Designing a minibinder against a HicB family protein from Natrialbaceae

The chemical problem at this site is that one small binder has to suit three kinds of surface: strands with mixed polar and nonpolar side chains, a helix, and an acidic tail ending in two large hydrophobic residues. The target is a HicB family protein from Natrialbaceae, possibly just one domain of it, and the binder is a helical protein of 69 residues.

Target sequence: MPSDADSDADADADTHTERELTVDLSAYDELRDETVSLRVNENGLYIADHEESGVSSQGQSEEIAIENLQEAVSTYRDGQSDDTGDDWL

Starting binder: SKREIIKYIIILKRTIKILEKKGKYKIAKLLKIMLKSFEENPESILDVLEETKNSKMVKIFRYAYKKLQ

Here is the predicted structure of the unmutated complex.
Amino acid sequence: MPSDADSDADADADTHTERELTVDLSAYDELRDETVSLRVNENGLYIADHEESGVSSQGQSEEIAIENLQEAVSTYRDGQSDDTGDDWL
Amino acid sequence: SKREIIKYIIILKRTIKILEKKGKYKIAKLLKIMLKSFEENPESILDVLEETKNSKMVKIFRYAYKKLQ
Repeated sequence: MPSDADSDADADADTHTERELTVDLSAYDELRDETVSLRVNENGLYIADHEESGVSSQGQSEEIAIENLQEAVSTYRDGQSDDTGDDWL
Repeated sequence: SKREIIKYIIILKRTIKILEKKGKYKIAKLLKIMLKSFEENPESILDVLEETKNSKMVKIFRYAYKKLQ
């Protein structure tokens, strides 16, 4: 076996693999020109993070994860009321 | 485990209903997006909750889980 396989066996610090985006973010108003990272966990689930808002979404494919992220960021920004940690329950 | 996953889905659905009854439709919509993803891939729920524990949606859900369990 070539020695290159041994270096690929080293684990990253996290439990997921960062992936290059293939979806065109310019079609997504909340995500274009902003920082989006994509990763895939051990079960093959795509996780997309939007750094500027701190919102994350997931999907069975990159496209689904990005579509869910766009909807979540849009919803979050459409009224940033702080309901977290209140007696709303 | 499957029982733990089922409990998370049940509590998430309850949380969404309570938020809608209280008129918190934006937060409820955020949790509905997460619920859709969980139902499509239930075996990843525990990993997602840990791997995205700092996200705003997961923080909201964990607060609700604590209050409703």

The structures and binding effects below may be plausible, but all are computed and none is measured. Each variant is built on, and compared with, the best design so far, called the parent sequence.

1. Per the model, after L to I at position 19, binding moves downward relative to the parent sequence. Binder L19, in helix 1, rests against target W88, whereas the isoleucine variant has no reliable bound structure. Branching nearer the backbone may fit poorly here, but there are no new contacts to check that against. The change is dropped.

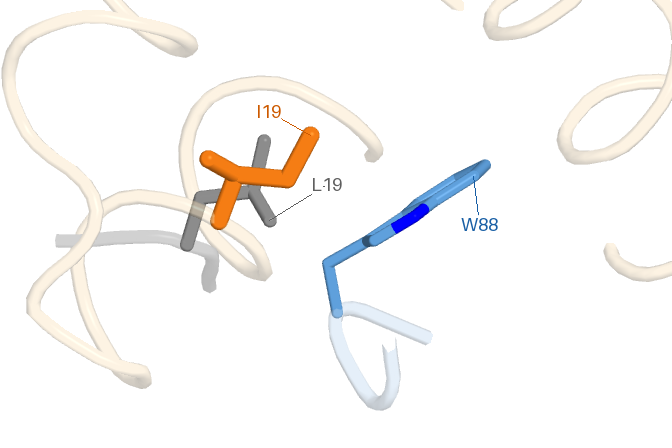
L to I at position 19 beside target W88, with the old side chain gray, the new one orange and target residues blue. Dashes in these pictures mark polar contacts in a single prediction; some don't hold up in repeat predictions, and the text doesn't count them.

2. When introduced together, K to R at position 36 and S to T at position 37 are predicted to improve binding. In helix 2, binder K36 has no lasting partner, but arginine hydrogen bonds to target N68 and forms a salt bridge with target E71. Its broad guanidinium group can serve two partners, which plausibly helps. Threonine keeps serine's hydrogen bond and packing with target Q58, while helix 1 loses some contacts with the tail. Neither change is tested alone, and both enter the parent sequence.

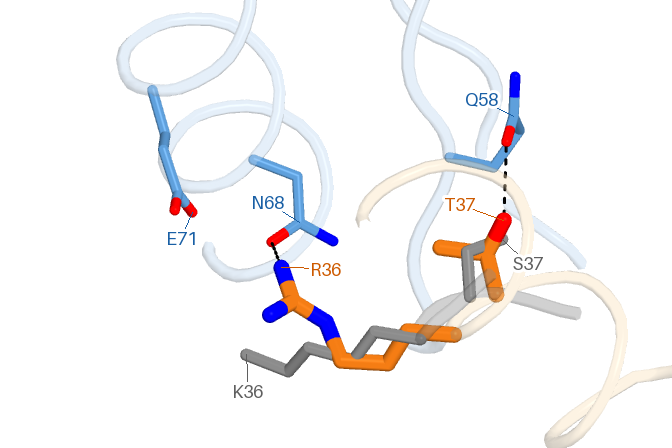
K to R at position 36 and S to T at position 37, with target Q58, N68 and E71.

3. Carrying K to L at position 26 and I to L at position 33, the binder is impaired in predicted binding. Both sit in helix 2, where K26 grazes target T75, D78 and D82, and I33 lies against target E71 and A72. The variant cannot be placed with confidence, so either the lost charge or the altered shape could be responsible. Neither change is kept.

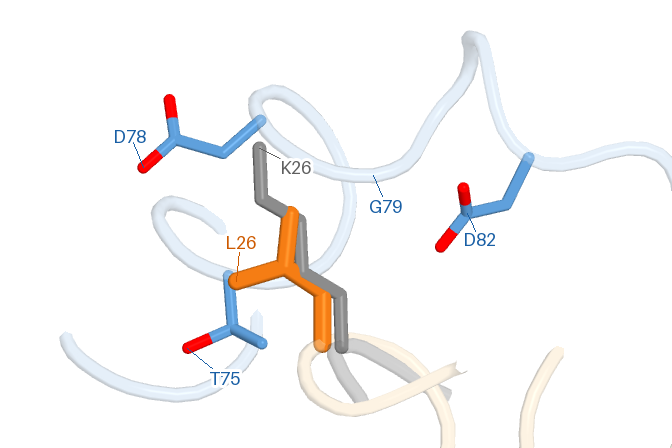
K to L at position 26, with target T75, D78, G79 and D82.

4. With Y to L at position 63 and A to G at position 64, modelled binding moves neither up nor down. In helix 4, the tyrosine packs against target W88 and L89, while leucine only brushes them, and position 64 is marginal either way. Binder T15 picks up target W88, perhaps compensating. The parent sequence stays.

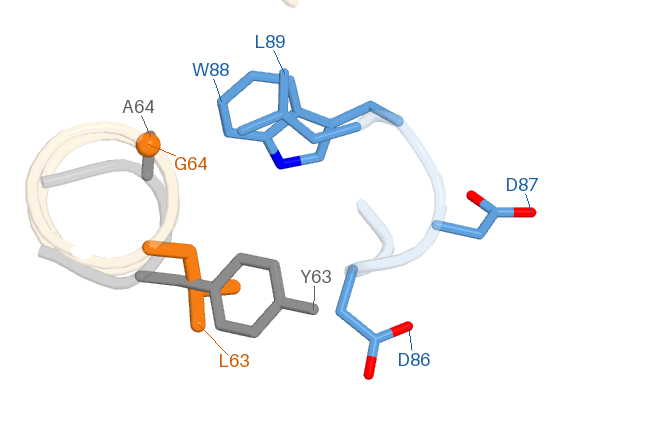
Y to L at position 63 and A to G at position 64, with target D86, D87, W88 and L89.

5. Introducing I to V at position 33 and Y to V at position 63 impairs computed binding. Both side chains shrink, one facing target E71 and A72, the other target W88 and L89, and no dependable complex emerges. Since variant 4 tolerates losing the tyrosine, position 33 is a reasonable suspect, though valine at 63 could also hurt. Both are discarded.

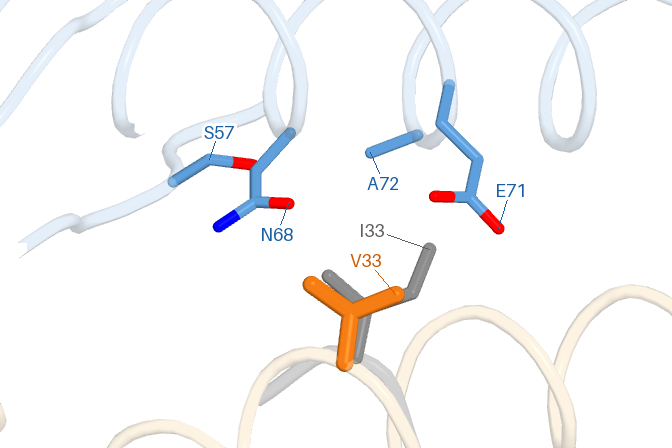
I to V at position 33, with target S57, N68, E71 and A72.

6. Carrying T to L at position 37 and M to T at position 57, the binder is essentially unchanged in predicted binding. Leucine cannot hydrogen bond to target Q58, but packs against it and target N68. In helix 4, methionine's contact with target A72 gives way to a faint one between threonine and target V55. Binder K26 gains a salt bridge to target D82, so gains and losses may cancel. Neither change carries forward.

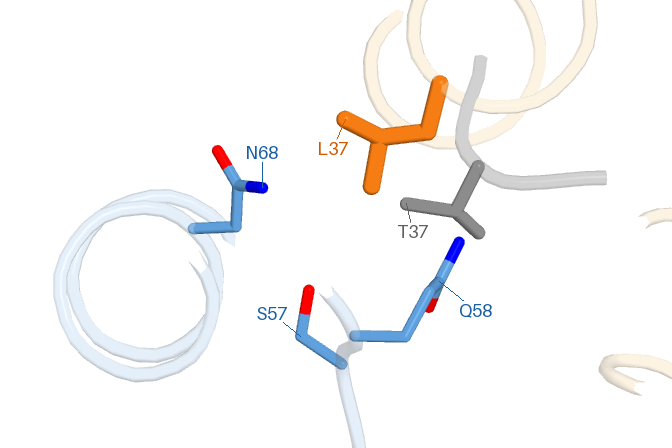
T to L at position 37, with target S57, Q58 and N68.

7. Per the model, after I to K at position 27 and Y to R at position 63, binding moves sharply upward. Binder I27, in helix 2, hardly reaches target D83. K27 hydrogen bonds through its backbone to target D82, and both packs against target L89 and hydrogen bonds to its backbone. R63 keeps contact with target W88, and binder K24 gains a salt bridge to target D87. Two added positive charges probably suit the acidic tail, although the credit cannot be divided. Both join the parent sequence.

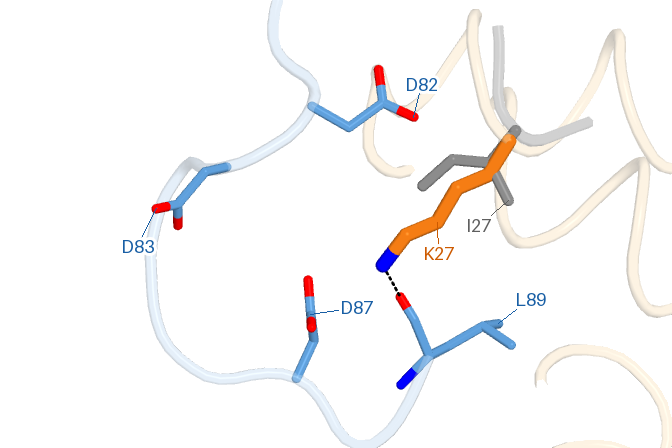
I to K at position 27, with target D82, D83, D87 and L89.

8. On its own, I to T at position 33 severely impairs predicted binding. Isoleucine covers target E71 and A72, whereas the smaller, polar threonine touches target N68 instead. Nearby binder R36 loses both its hydrogen bond and its salt bridge. I infer that isoleucine's particular shape seats helix 2 against the target helix, which would also fit the leucine and valine results. Isoleucine stays.

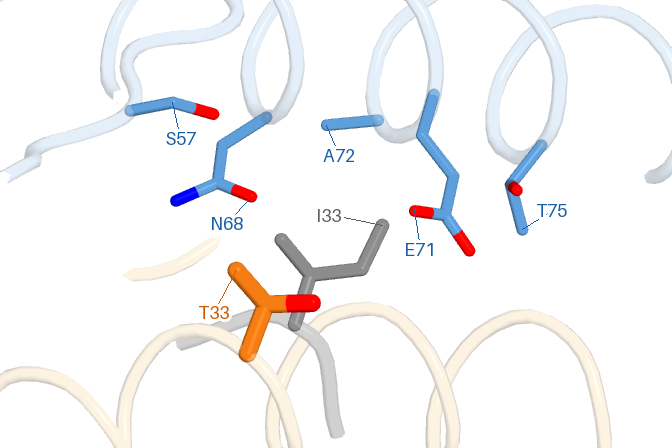
I to T at position 33, with target S57, N68, E71, A72 and T75.

9. Carrying E to L at position 51, the binder is improved in modelled binding. This helix 3 residue faces the target's strands. Leucine trades glutamate's hydrogen bond to target H16 for packing against it, while keeping the contact with target I47 and the backbone hydrogen bond to target R39. A nonpolar side chain probably covers this patch without the cost of stripping water from a carboxylate. L51 enters the parent sequence.

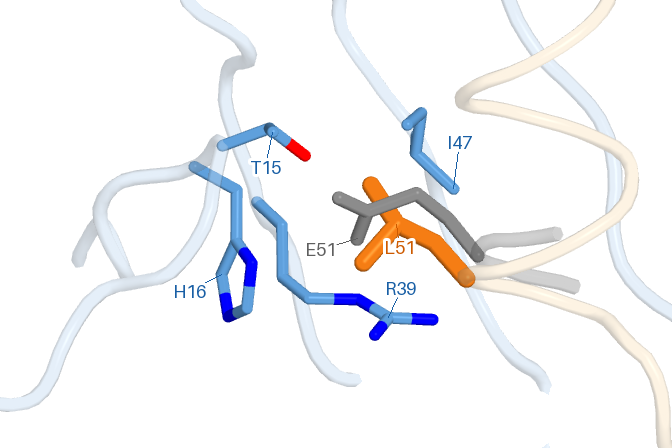
E to L at position 51, with target T15, H16, R39 and I47.

10. With K to R at position 22 and L to E at position 51, computed binding moves downward. In helix 1, binder K22 forms a salt bridge with target D87, while arginine lies against target W88 instead. Glutamate gives up the packing on target H16. Undoing the gain of variant 9 is the simplest explanation, though the arginine may contribute. Both are dropped.

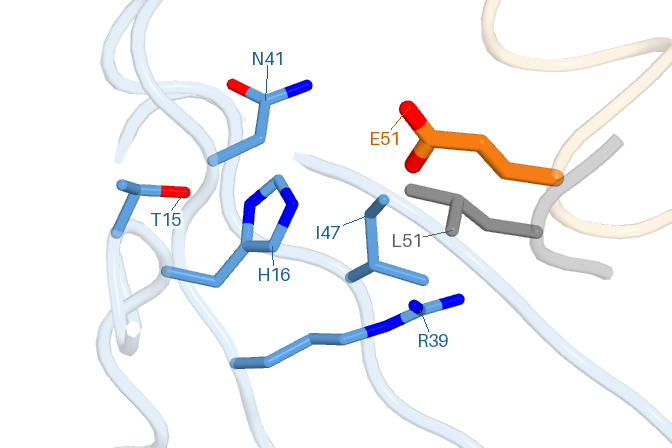
L to E at position 51, with target T15, H16, R39, N41 and I47.

11. Introducing K to R at position 22 and A to G at position 64 has no clear effect on predicted binding. Arginine again loses the salt bridge to target D87, but binder K27 forms one with target D83. Glycine, like alanine, only skims target W88 and L89. This points further toward position 51 as the cause in variant 10. The parent sequence stays.

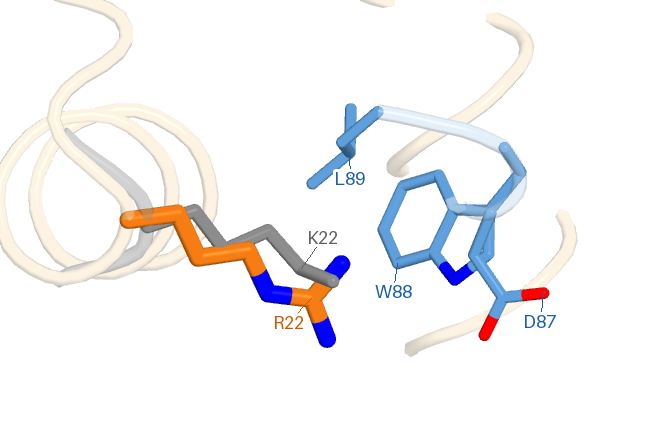
K to R at position 22, with target D87, W88 and L89.

12. Carrying N to M at position 41 and L to E at position 51, the binder is greatly impaired in modelled binding. Binder N41, in the loop after helix 2, touches target L45 and hydrogen bonds to target Q60; methionine touches both but loses that bond. Glutamate gains a salt bridge to target R39, yet again loses the packing on target H16. The drop exceeds that of variant 10, suggesting that methionine adds a cost. Neither change is kept.

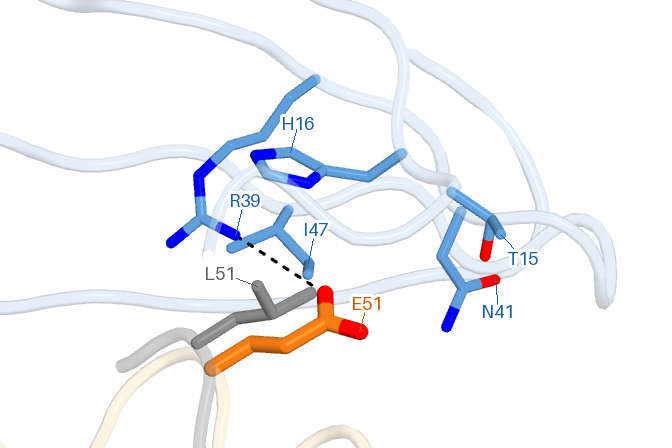
L to E at position 51, with target T15, H16, R39, N41 and I47.

13. Per the model, after I to M at position 33 and K to L at position 56, binding moves steeply downward. Methionine shifts from target A72 toward target N68, much as threonine does. Binder K56, in helix 4, makes a backbone-to-backbone hydrogen bond with target G54 and also hydrogen bonds to target Y76. Leucine loses both bonds and simply packs against target T75 and Y76. Either change could explain the loss, and both are discarded.

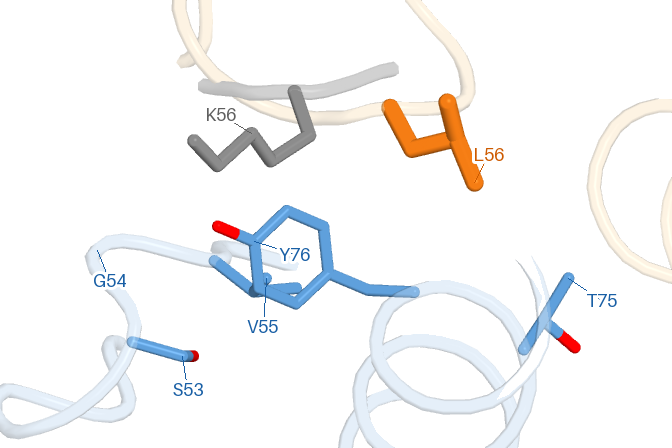
K to L at position 56, with target S53, G54, V55, T75 and Y76.

14. Together, T to N at position 52 and R to K at position 63 strongly impair predicted binding. In helix 3, threonine packs against target S56, whereas asparagine hydrogen bonds to target D49 instead. Lysine keeps the contact with target W88 and adds a hydrogen bond to its backbone. Elsewhere, binder L30 loses target Y76. The new hydrogen bonds apparently do not repay the lost packing, but neither change is isolated. The parent sequence stays.

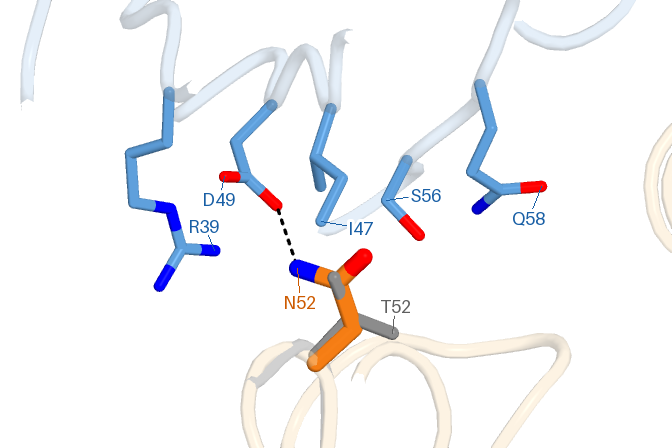
T to N at position 52, with target R39, I47, D49, S56 and Q58.

15. Carrying K to R at position 22 and Y to K at position 25, the binder is about unchanged in computed binding. This time arginine keeps the salt bridge to target D87. Position 25, at the start of helix 2, hydrogen bonds to target D82 through its backbone, which probably explains why either side chain serves. Neither change carries forward.

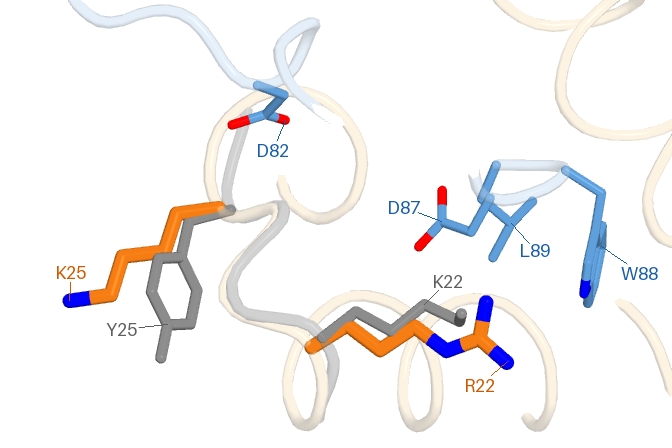
K to R at position 22 and Y to K at position 25, with target D82, D87, W88 and L89.

16. With E to Q at position 40, modelled binding moves neither up nor down. Both side chains, at the end of helix 2, make only glancing contact with target Q60, so the charge seems to matter little. Glutamate stays.

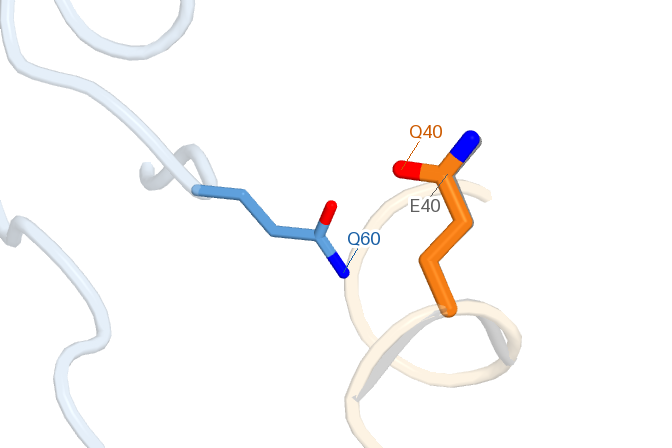
E to Q at position 40, with target Q60.

The best design overall is variant 9, which carries K27, R36, T37, L51 and R63. It has a confidently modelled interface and is predicted to bind far better than the starting binder.

Final binder: SKREIIKYIIILKRTIKILEKKGKYKKAKLLKIMLRTFEENPESILDVLELTKNSKMVKIFRRAYKKLQ

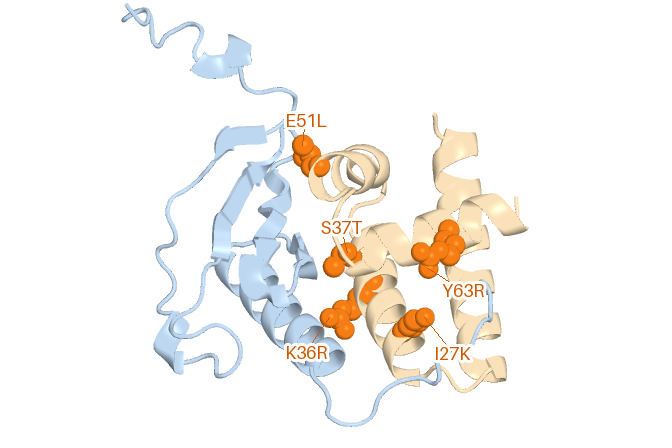
The final complex, with the target pale blue, the binder pale orange and side chains that differ from the start as orange spheres.

So what does this target want? Along its helix, the predictions favor nonpolar packing from binder L30 and I33 around target A72, with R36 reaching target N68 and E71. On its strands, they favor leucine at binder position 51 against target H16 and I47, supported by T52 on target S56. For the acidic tail, they favor long, positive side chains, notably the pair K27 and R63 alongside binder K22, K24 and K26, with the nonpolar residues of helix 1 meeting target L89.

The predictions argue against replacing binder I33, since every variant that does so fares worse, and against glutamate at position 51. Binder N41, T52 and K56 are also worth keeping, though the evidence comes only from paired changes. Positions 25, 40 and 64 appear tolerant of the substitutions tried, as does position 22 of arginine.